Swapping side chains on a nanobody against a YdhG-like protein

The target is a YdhG-like domain-containing protein from Maritalea, possibly a single domain of it: MTEITPEQFLQTIEDPQRRADCTRIHDMMLAASDWPAKMWGPCVIGYSSYKYKYPSGHSGETFRIGFANRKNQITLYILWYPDKDDPLLAKLGKHKIGKGCLYIKRLSDIDESVLEQLIARAVREFGQRHEIVE

The starting nanobody, numbered sequentially along its chain, is: EVQLVESGGGLVQPGGSLRLSCVGSGRTSDLIFTGWYRQAPGQEPEFLARIGRFGFPIYADSVKGRFTISRDLAKSTVYLQMDYLKPEDTAVYYCNALQSGETEKAWGQGTQVTVSS

Co-folded model of the target and the binder:
């Protein structure tokens, strides 16, 4: 079990720009949710949790929202069913999307106030977009 | 560390309005958010509102449309405008804030709001 805190993890990031960006994203996630944060893997910070059960019968627990510091990008887990016509994404700036996630290289490529709105939307809509068994 | 002081509480008749102030001092430049809670006797503390670094407000459903959070960055002050007050709004109102890098919130001492005829 990883025992380091998200704040300790952030201090391990060697590149000063990436450390500042990840710290700022961490702060945005806390401001939007006020949910407890912890490490959900070697480079993943997750906020709160929920239990799920797949139709196959497999179940587990994972974080509600979160982000990862990856080698070439920052991955934000805030887009459950992304719509290419999403007006907030259109205003965001340079990004890519995947299933359930948003990719950015650096905060200077995007509008931080739009990102804050995207995170707040994810928090607000979490229960509407997920089947939670508990 | 940041210190928070609430003011503006008092006695008000039902249907009336109050504006609470939360003045921050000390290390206020790295606040992630500032918010408001209330607690009535025998009740669990209730989240009301918070406002983040970019001024985006978040409200509890119970007060949406009646309460407005705002801020004045030059004065390091966050306000809670409370309109159409009801006896059920009677409580001690607390502001809090979370600083970047901290895990525990800073809390004010609270201000009493009493809604009664």
């Amino acid at each position: 079990m990883t025992e380091i805190t998200p704040e300790q993890f952030l201090q391990t990031i060697e590149d000063p720009q990436r450390r500042a960006d990840c710290t700022r994203i961490h702060d945005m996630m806390l401001a939007a949710s006020d949910w407890p944060a912890k490490m959900w893997g070697p480079c993943v910070i997750g906020y709160s949790s929920y239990k799920y059960k797949y139709p196959s019968g497999h179940s587990g627990e994972t974080f509600r929202i979160g982000f990862a510091n990856r080698k070439n990008q920052i991955t934000l887990y805030i887009l459950w069913y992304p719509d290419k016509d999403d007006p907030l994404l259109a205003k965001l700036g340079k990004h890519k999307i995947g299933k359930g996630c948003l990719y950015i290289k650096r905060l200077s490529d995007i509008d931080e106030s739009v990102l804050e709105q995207l995170i707040a939307r994810a928090v607000r809509e979490f229960g509407q977009r997920h089947e939670i068994v508990e | 560390e940041v210190q928070l002081v609430e003011s503006g509480g008092g006695l008000v008749q039902p249907g009336g309005s109050l504006r609470l102030s939360c003045v921050g001092s000390g290390r206020t430049s790295d606040l992630i958010f500032t918010g408001w809670y209330r607690q009535a006797p025998g009740q669990e503390p209730e989240f009301l509102a918070r406002i983040g670094r970019f001024g985006f407000p978040i409200y509890a459903d119970s007060v949406k449309g009646r309460f407005t959070i705002s801020r004045d960055l030059a004065k390091s002050t966050v306000y809670l405008q409370m309109d159409y007050l009801k006896p059920e709004d009677t409580a001690v109102y607390y502001c809090n804030a979370l600083q970047s890098g901290e895990t525990e919130k800073a809390w004010g001492q609270g201000t009493q709001v009493t809604v009664s005829s």

All structures and binding effects here are computer predictions, not measurements.

The first mutant is T103Y, which, per the model, probably lowers affinity for the target. In the starting design, our reference for now, T103 in CDR3 only grazes the target's E7. With the much larger tyrosine, the model cannot place the nanobody reliably, so there are no new contacts to explain the loss. We keep threonine.

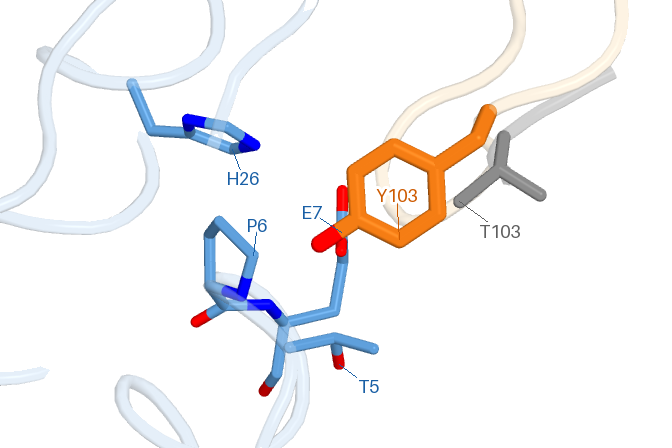
T103Y laid onto the reference pose near the target's T5, P6, E7 and H26, with the old side chain gray, the new one orange and target residues blue. Only one of the repeated predictions is pictured each time, with dashes for its possible hydrogen bonds; some don't hold up in repeat predictions, and the text doesn't count them.

It would seem that I32R+R50S leaves predicted affinity lower. In the reference, I32 in CDR1 rests against the target's D27, L30 and A31. R50 in CDR2 hydrogen-bonds to the target backbone at A31, A32 and S33 and lies against D34. The mutant has no dependable pose. Serine is probably too short to replace those bonds, and arginine may suit the mostly nonpolar patch poorly, but we cannot apportion the blame. Neither swap stays.

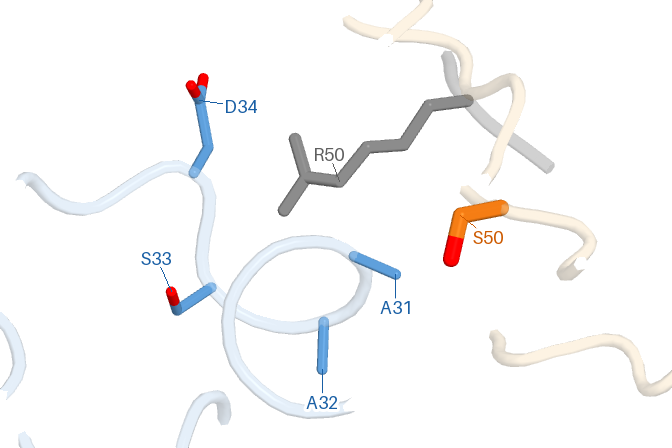
R50S beside the target's A31, A32, S33 and D34.

Binding-wise, the L98I mutant is predicted to be impaired. L98 in CDR3 leans on the target's L30, while with isoleucine the docking becomes uncertain. The two side chains are equally large, but isoleucine branches nearer the backbone, so shape may matter here. Leucine stays.

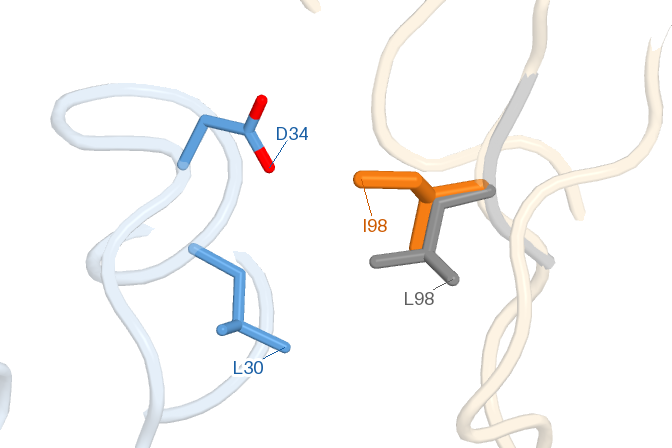
L98I laid onto the reference pose, with the target's L30 and D34.

Per the model, S100G probably does not alter affinity. Glycine gives up the hydrogen bond from this CDR3 serine to the target's D27 and makes no lasting contact itself. Meanwhile, the nanobody's F54 gains a contact with the target's R24, which may compensate. With no clear gain, the reference stands.

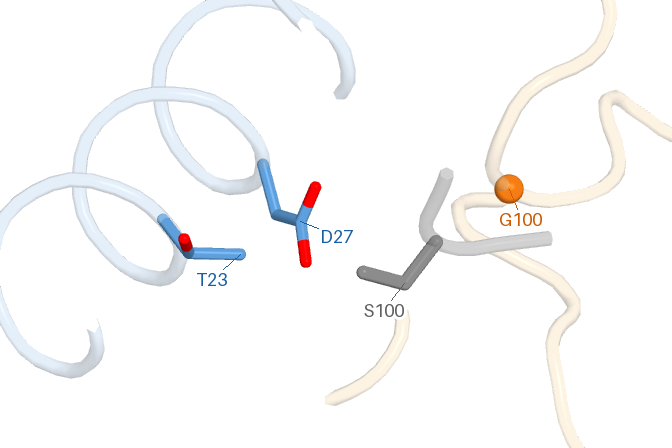
S100G near the target's T23 and D27.

F56L would seem to leave predicted affinity higher. F56 in CDR2 lies across E116, Q117 and A120 on a target helix, whereas leucine retains only E116. The contacts alone do not explain the gain, though a smaller nonpolar side chain may let the loop settle more comfortably. This mutant becomes the reference.

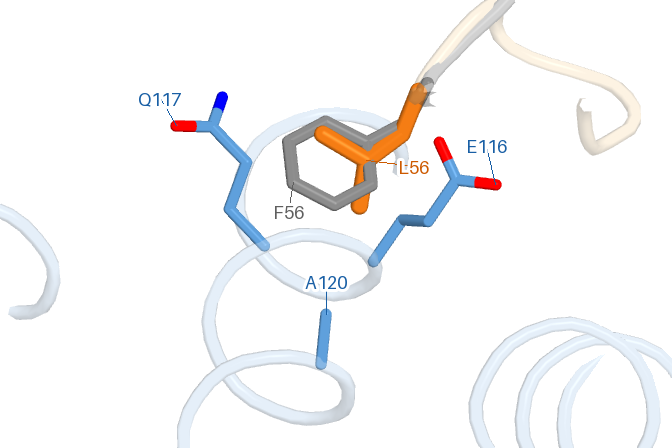
F56L with the target's E116, Q117 and A120.

In modelled binding, the F33Y+G101S mutant is severely impaired. F33 in CDR1 sits against the target's L30, A31 and D34, and G101 in CDR3 just brushes its E7. After the swaps, the model finds no convincing arrangement. The added hydroxyl at 33 could crowd the interface, or serine could restrict the loop at 101. Either might be responsible, and both are dropped.

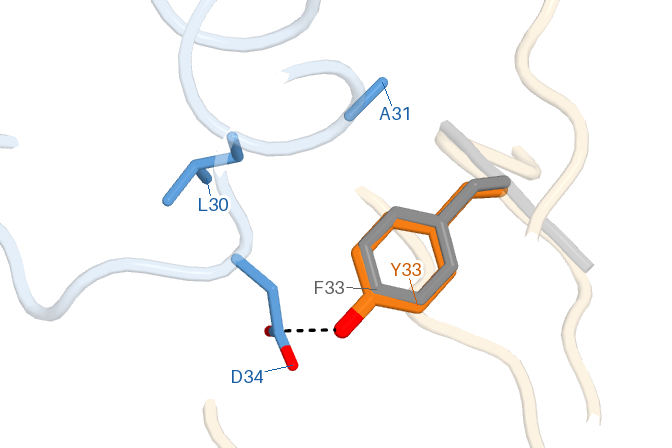
F33Y with the target's L30, A31 and D34.

Per the model, G55S probably lowers affinity sharply. G55 in CDR2 has no persistent contact with the target, yet with serine the complex has no trustworthy pose. Lost contacts at this position cannot account for that, so an indirect effect on this version of the loop is possible. Glycine stays.

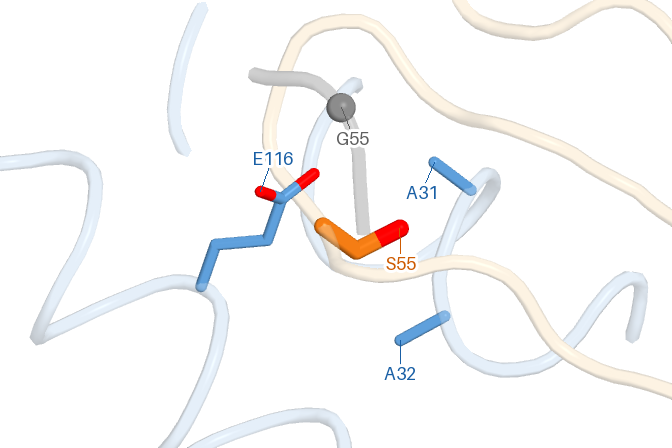
G55S laid onto the reference pose, with the target's A31, A32 and E116.

It would seem that G52L leaves predicted affinity much higher. G52 in CDR2 hardly reaches the target's E116, but leucine nestles against A31, A32 and E116, spanning two helices. The nanobody's R53 and F54 gain backbone hydrogen bonds to E116, and its L56 now meets Q117, although F33 loses touch with L30. The likely lesson is that filling a gap with a nonpolar side chain can also seat the neighboring backbone. The new reference carries G52L+F56L.

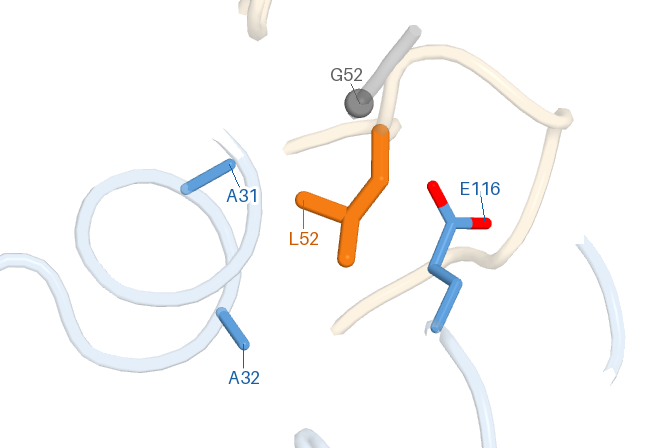
G52L with the target's A31, A32 and E116.

Binding-wise, the S100A mutant is computed to be impaired. The hydrogen bond to the target's D27 dwindles to a faint touch, while the nanobody's T103 moves against the target's E7. Losing the hydroxyl may contribute, but glycine also lacks it and was tolerated in an earlier reference, so loop flexibility or the changed background may matter too. We keep serine.

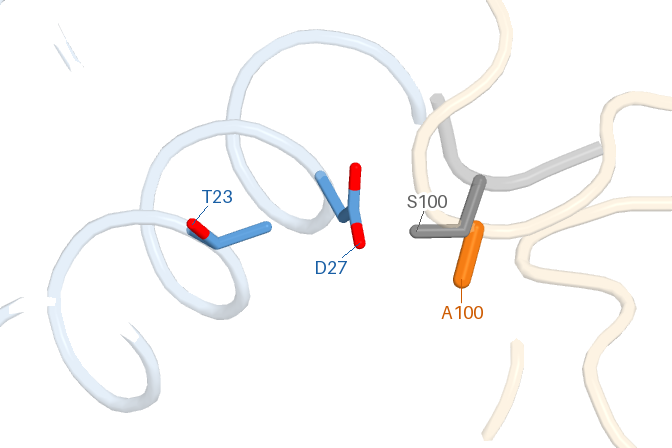
S100A near the target's T23 and D27.

Per the model, G55N probably leaves affinity about the same. Both glycine and asparagine only skim the target's E116. Position 55 can therefore accept a side chain, despite the result with serine. Asparagine may better tolerate a glycine-like backbone shape, or L52 may now steady the loop. The reference is unchanged.

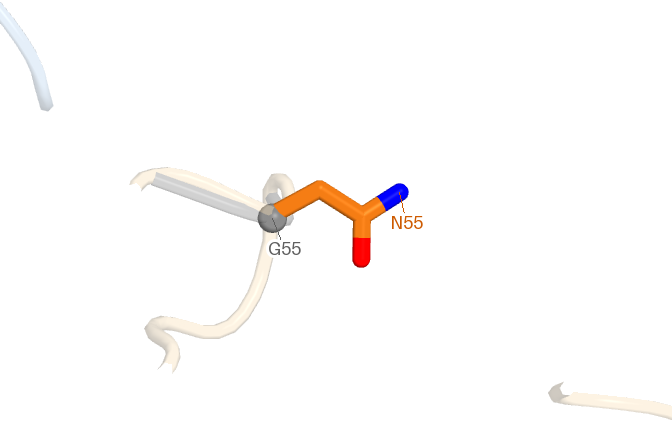
G55N, with no target residue close enough to be drawn.

It would seem that L56V+T103Y leaves predicted affinity higher. Valine preserves what leucine did, contacting the target's E116 and Q117 and hydrogen-bonding to E116 through its backbone. The nanobody's G55 adds its own backbone bond to E116. Where T103 scarcely met the target's E7, tyrosine lies against E7, H26, D27 and L30 and hydrogen-bonds to D27, using both its broad ring and its polar character.

Recall that T103Y alone was unfavorable in the starting design. A better seated CDR2 may now let the tyrosine find its place, but neither swap is tested alone in this background, so the credit goes to the pair. Both enter the reference.

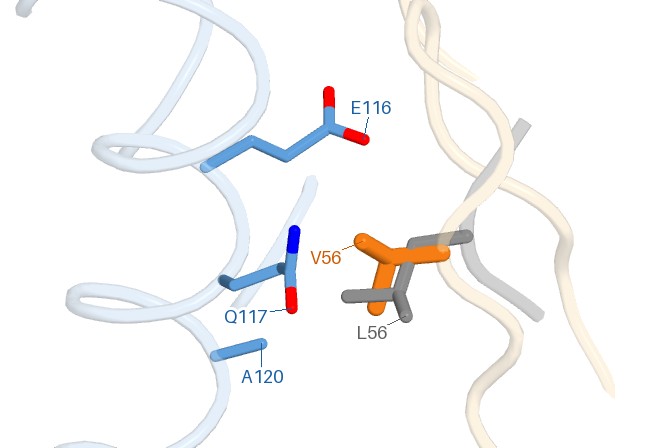
L56V with the target's E116, Q117 and A120.

As for binding, the V56N mutant is predicted to be impaired. Asparagine still contacts the target's E116 and Q117 and hydrogen-bonds to E116, but the neighboring G55 loses its backbone bond to that glutamate. A polar side chain here may disturb how the loop cradles E116. Valine stays.

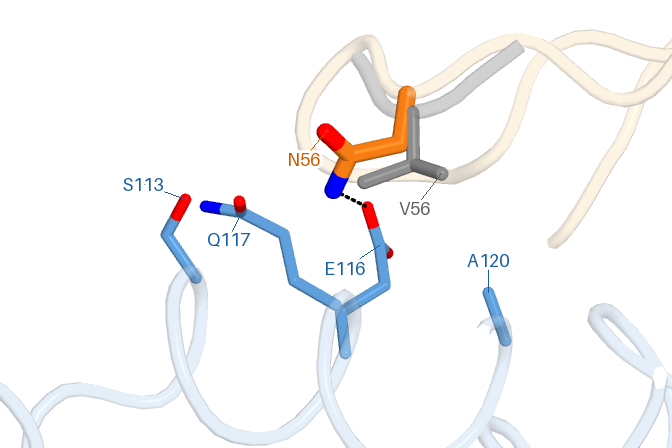
V56N with the target's S113, E116, Q117 and A120.

Per the model, F54L probably lowers affinity a great deal. Like F54 in CDR2, leucine contacts the target's E112, S113 and E116 and keeps a backbone hydrogen bond to E116. The adjacent R53, however, loses its backbone bond to E116. The flat ring may fill this site and brace the loop in a way leucine cannot, even with the same neighbors. We keep phenylalanine.

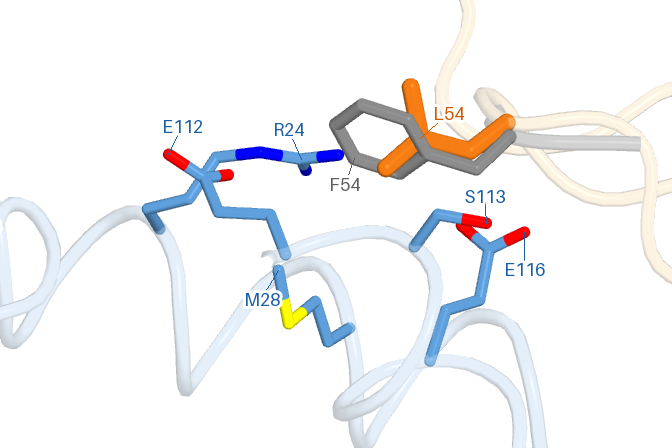
F54L with the target's R24, M28, E112, S113 and E116.

L31I+F54L would seem to leave predicted affinity far lower. Position 31 in CDR1 has no stable target contact with either side chain, and L54 again retains the contacts of F54. The nanobody's R53 trades its backbone bond to the target's E116 for a salt bridge with E112, while Y103 loses its contact with H26 and its hydrogen bond to D27. Since F54L alone causes a large drop, it is the likely cause, and L31I offers no evident rescue. Neither is kept.

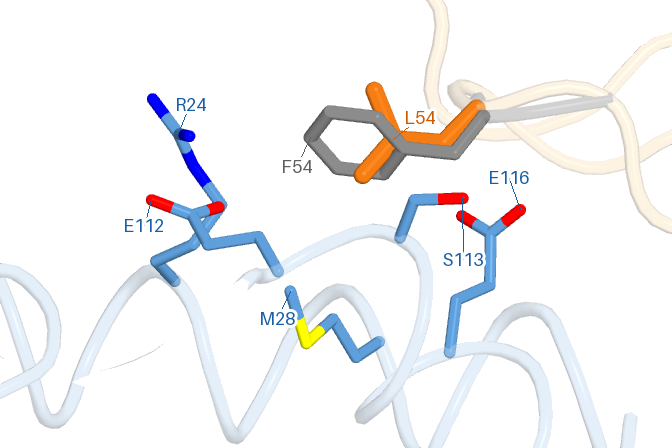
F54L in the double mutant, with the target's R24, M28, E112, S113 and E116.

Binding-wise, the E102H mutant is predicted to be essentially unchanged. Neither side chain at this CDR3 position holds on to the target, which may be why removing the negative charge matters little. The neighboring Y103 loses its close packing with the target's D27 at no clear cost. The reference stands.

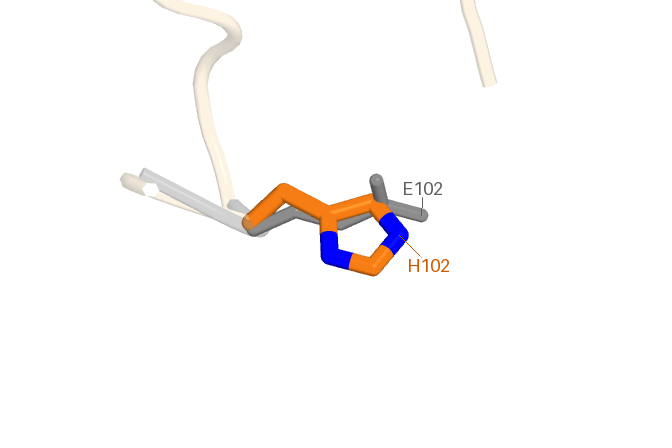
E102H, with no target residue close enough to be drawn.

The best design overall carries G52L+F56V+T103Y. It has a confidently modelled interface and is predicted to bind far better than the starting nanobody.

Its sequence is: EVQLVESGGGLVQPGGSLRLSCVGSGRTSDLIFTGWYRQAPGQEPEFLARILRFGVPIYADSVKGRFTISRDLAKSTVYLQMDYLKPEDTAVYYCNALQSGEYEKAWGQGTQVTVSS

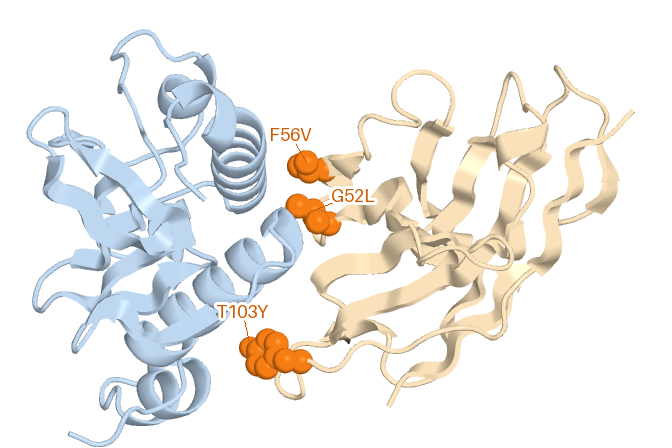
The final complex, with the target pale blue, the nanobody pale orange and the side chains that differ from the start shown as orange spheres.

For this target, the predictions favor a CDR2 that wraps around the target's E116, offering backbone hydrogen bonds from nanobody positions 53 through 56. They favor leucine at 52 to fill the space by the target's A31 and A32, an aromatic phenylalanine at 54, and a modest nonpolar side chain, leucine or valine, at 56.

Along the target's H26 to D34 stretch, the favored design keeps nonpolar I32, F33 and I58 against the alanines, the long R50 bonded to the backbone, and K105 in a salt bridge with D34, though none of these was varied alone. The target's D27 takes hydrogen bonds from the nanobody's S100 and Y103, with tyrosine favored only in the company of the reworked CDR2.

The predictions argue against leucine at 54, asparagine at 56, alanine at 100 and the pairs I32R+R50S and F33Y+G101S. They also disfavor isoleucine at 98 and serine at 55, both tested only before G52L. Throughout, they reward a close fit of the whole loop more consistently than extra contacts from any one side chain.